# Recognition of an AraC family regulator by a minibinder

The binder covered a largely aromatic and aliphatic surface on an AraC family transcriptional regulator from Paenibacillaceae, formed by helices, strands and loops and dotted with charged side chains. Nothing here was measured: every structure and outcome was computed.

Target sequence: MSVEIVERPTLLAAVIQVPRDGAKVREAWKQVEVLLADHPAVADRENGLVFIPEWQWKTGVETLWVGVEIRDAEGLPQGLQTVSLPARTYARIRVRGDKQRMWETYEELSAWFRSGPYERDTEEGSLGFESNPLHPVNPFDIPADEINDFHFDIYAPIKQP

Starting minibinder, 86 residues: QSESESEKKKKKMNFRAKIFEKMEEFVEEHKKRRKSSKKRRRRHREDVEEEFMEFLKEFADDDDVYYYYFIFWLYLVRFYDFDDVQ

The binder's third helix lay across target Trp57, Ile52, Tyr106 and Trp103, and its first helix also met Trp103. The tail beyond the third helix reached target Ala23 and Arg26. Each trial altered the running best, initially this starting design.

## Trial 1: R78Y+F79L

R78Y+F79L was predicted to destabilize the complex. Binder Arg78, ending the third helix, had formed a salt bridge with target Glu130 and a hydrogen bond with Asn132, while Phe79 lay against target Met102, Ile147 and Phe150. Tyrosine cannot supply that charge, and leucine is smaller than phenylalanine. The variant could not be placed reliably, so these are only possible causes.

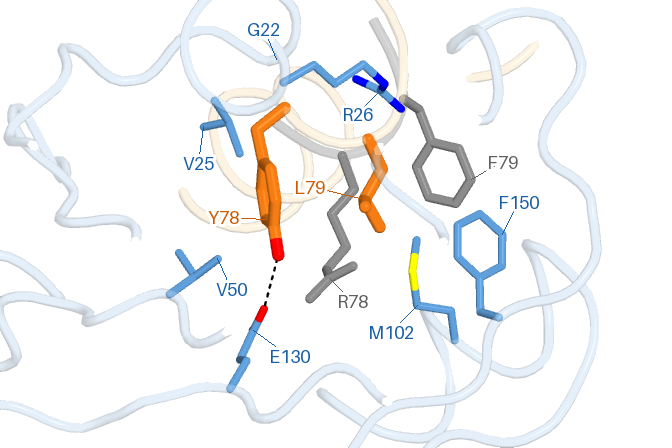
R78Y+F79L near target Met102, Glu130 and Phe150, with old side chains gray, new ones orange and target residues blue. Dashes in these pictures mark polar contacts in a single prediction; the text counts only contacts that most of the models share.

## Trial 2: Y67M+F70I

The Y67M+F70I variant was expected to be a weaker binder. Both original rings, on the third helix, had touched target Trp57, and Phe70 also reached Ile52 and Val61. No dependable model emerged, but aliphatic side chains may cover this patch less well than flat rings.

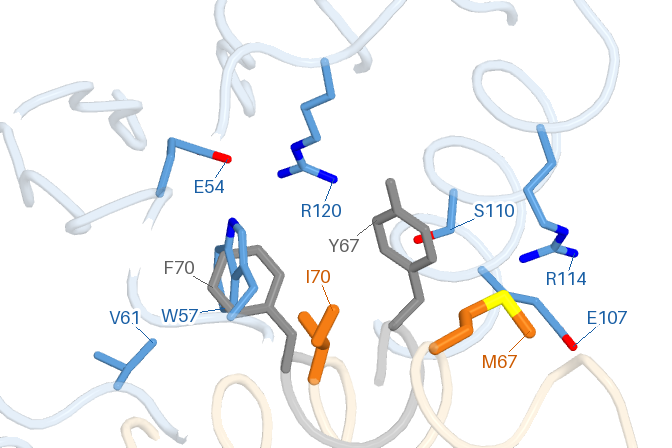
Y67M+F70I near target Trp57, Val61 and Ser110.

## Trial 3: Y67L+V77H

Weaker binding was predicted for Y67L+V77H. Binder Tyr67 again lost its ring beside target Trp57, while Val77, which had rested against target Arg20 and Leu64, became more polar. With the binding geometry uncertain, either change could have been responsible.

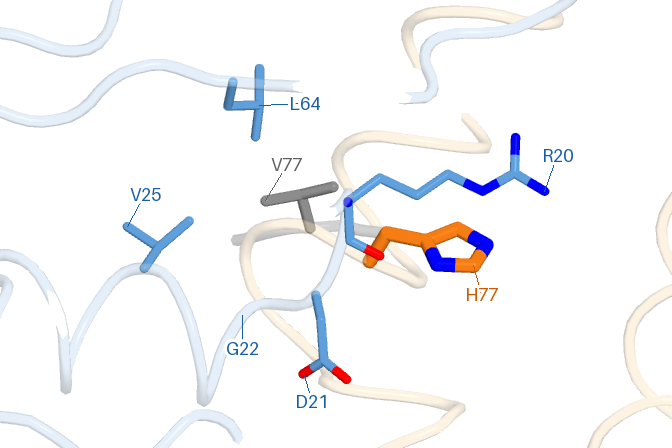
V77H laid onto the earlier design's pose, near target Arg20, Gly22 and Leu64.

## Trial 4: Y75F+R78F

Together, Y75F+R78F were predicted to destabilize the complex. Binder Tyr75 had nestled among target Lys99, Met102 and Trp103, and now lacked its hydroxyl. The variant's position was unresolved, but as in trial 1, an uncharged ring at binder position 78 could not pair with target Glu130.

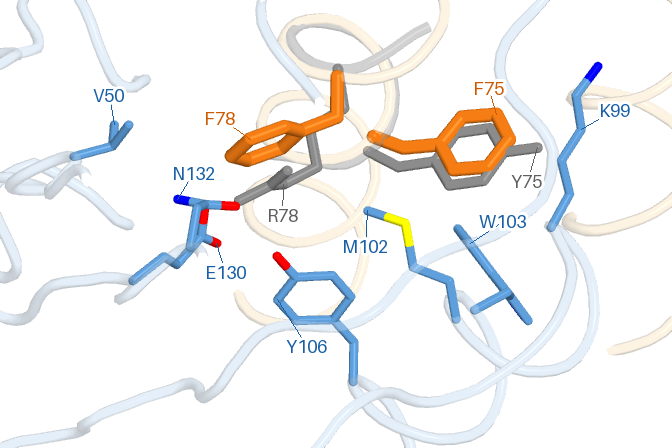
Y75F+R78F near target Met102, Trp103, Glu130 and Asn132.

## Trial 5: M23W+V77W

M23W+V77W left predicted binding about the same. On the binder's first helix, Trp23 lost the contact methionine had made with target Trp103. Binder Trp77 kept valine's contacts, including a backbone hydrogen bond to target Gly22, and additionally reached Val25 and Val50. Gain and loss may have cancelled, and the starting design remained the running best.

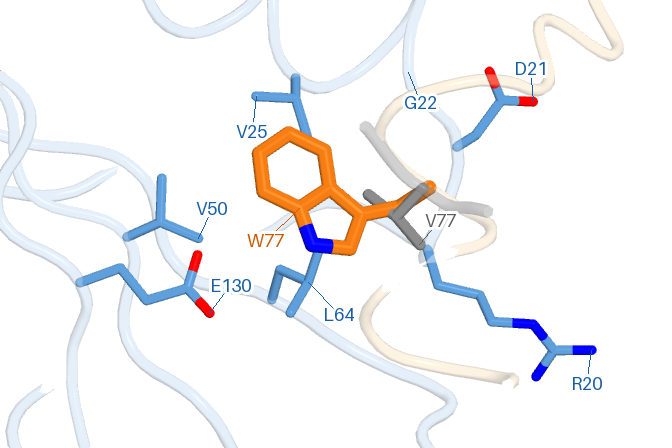
V77W near target Arg20, Val25, Val50 and Leu64.

## Trial 6: R45N+Y80T

With R45N+Y80T, the complex was expected to be about as stable as before. Removing Arg45 from the binder's second helix relieved a like-charge approach to target Arg20, and Thr80 in the tail gained a hydrogen bond to the backbone of target Gly22. Some third-helix contacts disappeared, perhaps offsetting these benefits, and neither change was kept.

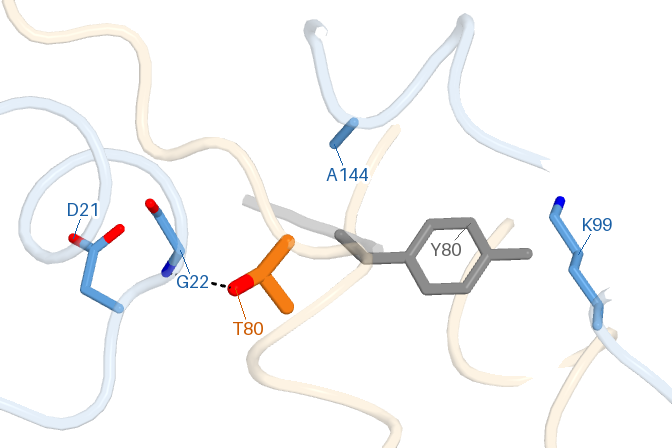
Y80T near target Gly22 and Ala144.

## Trial 7: F20Y+L74E

F20Y+L74E was expected to give a weaker binder. Binder Phe20, beside target Trp103, acquired a hydroxyl, while Leu74, lodged among target Ile52, Val61 and Tyr106, became charged. Burying a carboxylate there is plausibly costly, although no trustworthy arrangement was available to show it.

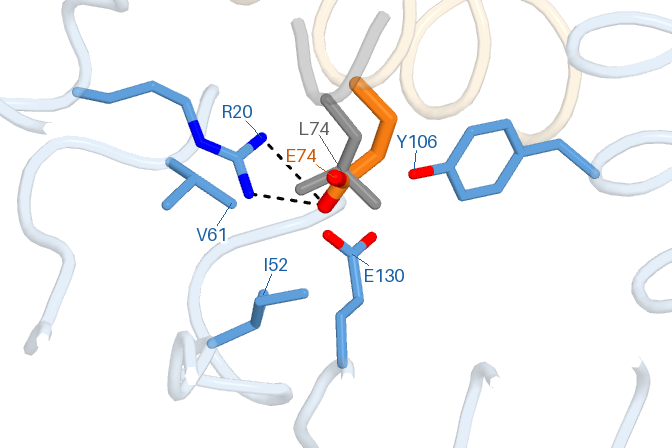
L74E near target Ile52, Val61 and Tyr106.

## Trial 8: Y68F+D83N

The prediction for Y68F+D83N was a less stable complex. Binder Tyr68 had touched target Trp103 and hydrogen-bonded to Glu107, a bond phenylalanine cannot make. Neutralizing binder Asp83 should have eased repulsion from target Asp21, so the missing hydroxyl is the likelier cause, though the variant's placement was uncertain.

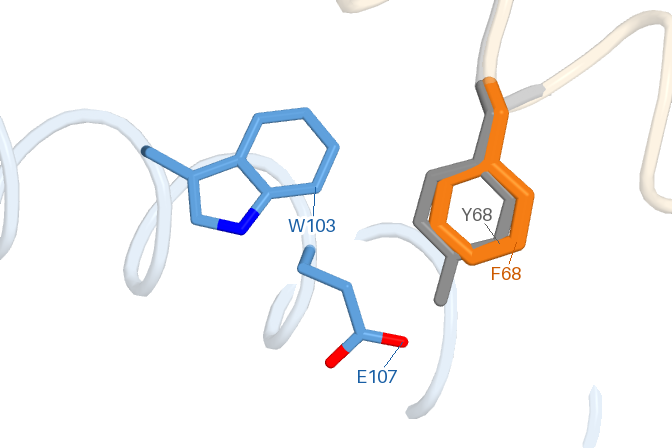
Y68F near target Trp103 and Glu107.

## Trial 9: I19Q+E49I

The design carrying I19Q+E49I was predicted to bind more weakly. Binder Ile19 had offered a nonpolar surface to target Trp103, and Glu49 on the second helix had formed a salt bridge with target Arg20. Each replacement discarded the matching chemistry, but without a reliable model their effects could not be separated.

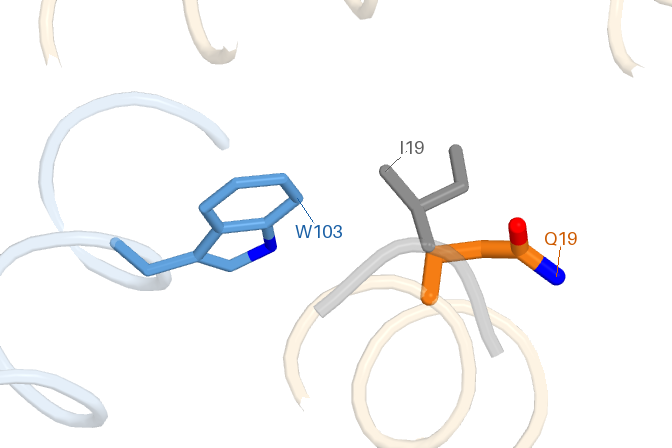
I19Q beside target Trp103.

## Trial 10: R16Q+F20A

R16Q+F20A made little difference to predicted stability and was not kept. On the first helix, Gln16 replaced a salt bridge to target Glu107 with a hydrogen bond. Binder Ala20 only grazed target Trp103, where phenylalanine had covered Lys99, Gln100 and Trp103. That ring therefore seemed dispensable.

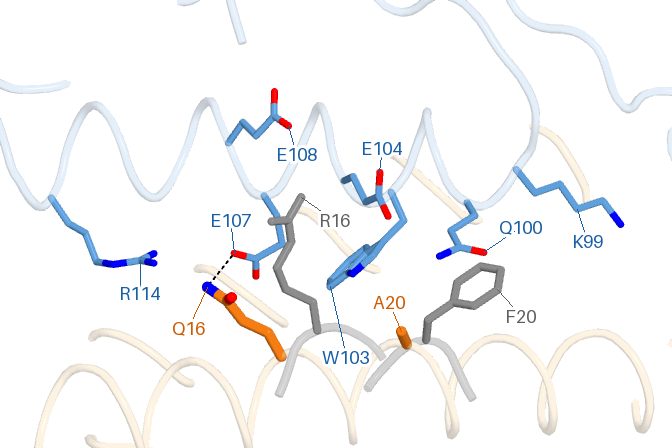
R16Q+F20A near target Gln100, Trp103 and Glu107.

## Trial 11: E49K+F70M

A weaker binder was expected from E49K+F70M. Lysine at binder position 49 reversed the charge that had paired with target Arg20, and methionine at position 70 removed the ring beside target Trp57. Repulsion and poorer packing were both plausible, but the variant had no well-defined placement.

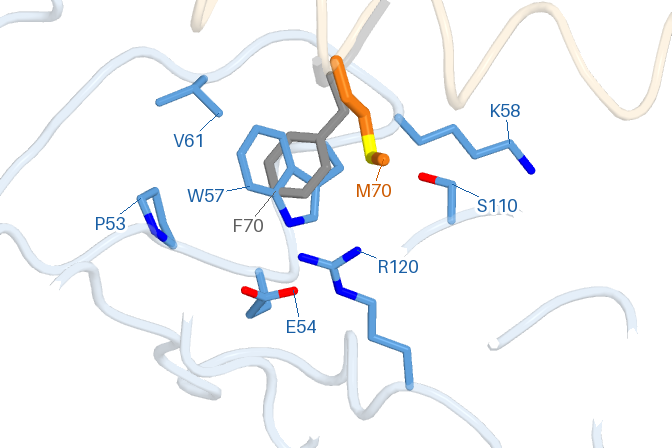
F70M near target Glu54, Trp57 and Val61.

## Trial 12: M13E+F20Q

M13E+F20Q was predicted to stabilize the complex and became the running best. Binder position 13, on the first helix, made no lasting target contact before or after. Gln20 merely brushed target Trp103, giving up phenylalanine's broader coverage, and binder Phe79 lost touch with target Ile147. These contacts do not explain the gain.

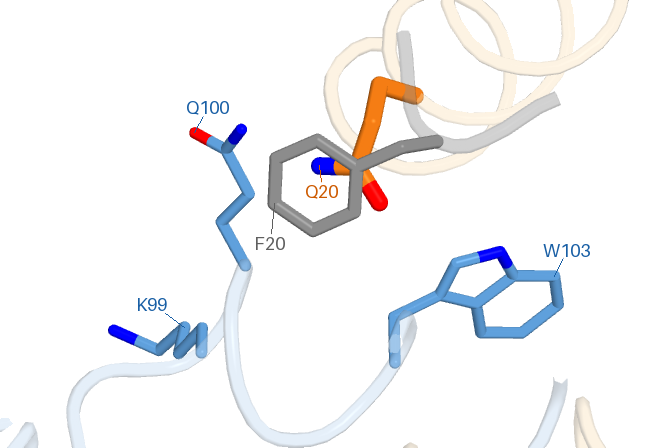
F20Q near target Lys99, Gln100 and Trp103.

## Trial 13: I19L+F70K

Against the new running best, I19L+F70K was expected to be a much weaker binder. Leucine preserved the nonpolar character of binder position 19 beside target Trp103, whereas lysine replaced a ring with a charge near target Ile52, Trp57 and Val61. Lysine is the more suspect change, although it was not tested alone and the modelled geometry was unreliable.

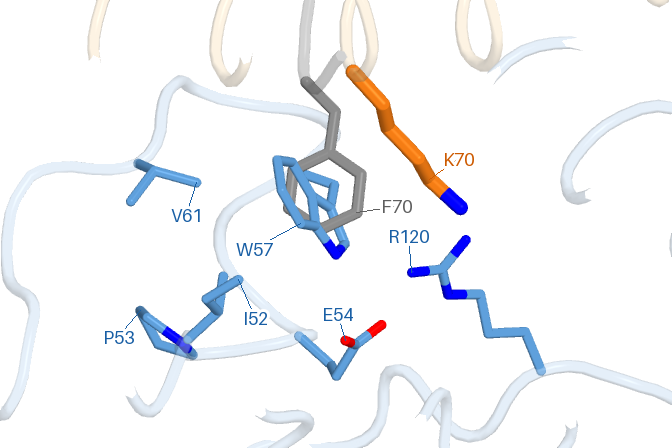
F70K near target Ile52, Trp57 and Val61.

## Trial 14: F70Y+W73Q

F70Y+W73Q was expected to be a stronger binder, and both changes were carried forward. Binder Tyr70 retained the ring's contacts with target Ile52, Trp57 and Val61 and added a hydrogen bond to Glu54. Binder Gln73 stayed against target Arg20, as tryptophan had, and hydrogen-bonded to the backbone of Val61. Either bond may have helped, despite binder Tyr69 losing its contacts. Unlike the isoleucine, methionine and lysine tried at position 70, tyrosine preserved an aromatic face.

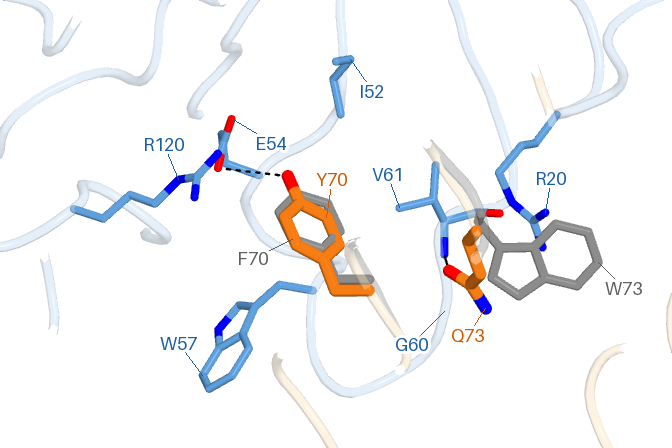
F70Y+W73Q near target Arg20, Glu54, Trp57 and Val61.

## Trial 15: F72N+D81A

Destabilization of the complex was predicted for F72N+D81A. Binder Asn72 still touched target Trp103, but with a smaller, polar side chain. In the tail, Ala81 escaped aspartate's repulsion from target Asp21 but surrendered the salt bridge to Arg26. New backbone hydrogen bonds nearby apparently did not compensate.

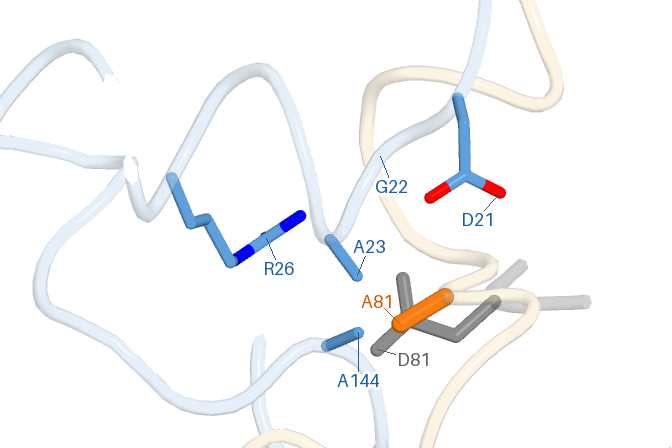
D81A near target Asp21, Ala23 and Arg26.

## Trial 16: H30S+R34K

H30S+R34K was predicted to stabilize the complex greatly and became the running best. Binder position 30, ending the first helix, only skimmed the target with either side chain, and Lys34 in the following loop lost arginine's contact with target Asp145. Elsewhere, binder Gln73 gained a hydrogen bond to target Arg20, Tyr75 to the backbone of target Lys99, and the Phe82 backbone to target Asp21. Binder Asp81 also no longer crowded Asp21. The local contacts do not account for the gain, which may reflect better seating of the whole binder.

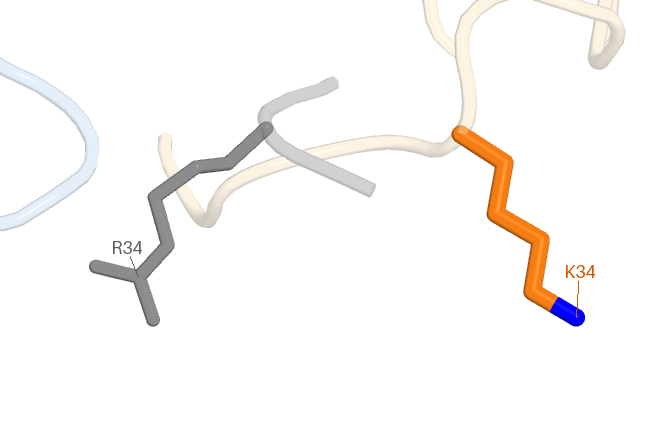
R34K, with the old binder laid onto the new pose and no target residue close enough to be drawn.

## Trial 17: K31Q+F79L

The K31Q+F79L variant was expected to be a weaker binder. Gln31, in a binder loop, gained contact with target Asp145. Binder Leu79 kept phenylalanine's contacts with target Lys99 and Met102 and added Phe150, while binder Val85 lost target Lys24. The contacts offer no clear explanation, although F79L had also accompanied weaker predicted binding in trial 1.

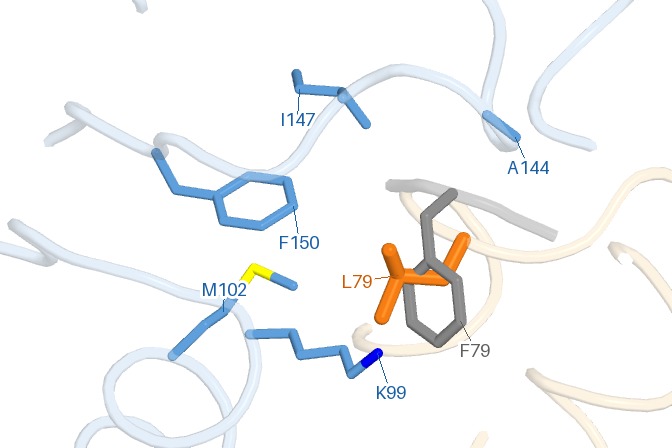
F79L near target Lys99, Met102 and Phe150.

## The final design

The best design came from trial 16 and carried M13E+F20Q+H30S+R34K+F70Y+W73Q. It was expected to be a much stronger binder than the start, and its interface was modelled with confidence.

Final sequence: QSESESEKKKKKENFRAKIQEKMEEFVEESKKRKKSSKKRRRRHREDVEEEFMEFLKEFADDDDVYYYYYIFQLYLVRFYDFDDVQ

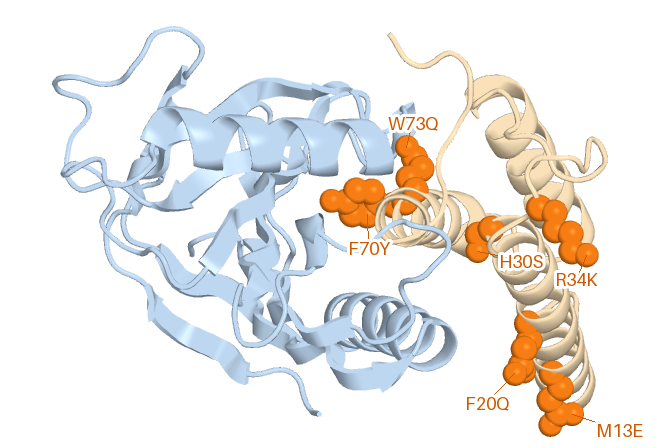
The whole final complex, with the target pale blue, the binder pale orange and side chains that differ from the start as orange spheres.

## What the target wants from a binder

The predictions favored an interface carried by the binder's third helix, although paired changes leave individual preferences inferred. They favored rings at binder positions 67 and 70 against target Trp57, with Tyr70 also bonding to target Glu54, and nonpolar Leu74 against target Ile52 and Tyr106. Binder Ile19, Tyr68, Ile71, Phe72 and Tyr75 surrounded target Trp103, and Phe79 lay against target Met102.

The favored polar groups had specific partners: binder Arg78 with target Glu130, binder Glu49 and Gln73 with target Arg20, binder Asp81 with target Arg26, and the binder Tyr68 hydroxyl with target Glu107. At the margin, the best design had polar side chains at binder positions 13 and 20, serine at 30 and lysine at 34.

The predictions argued against charges at binder positions 70 and 74, nonaromatic replacements at 67, 70 and 79, and breaking the salt bridges made by 49, 78 and 81. Added contacts alone did not ensure stronger predicted binding.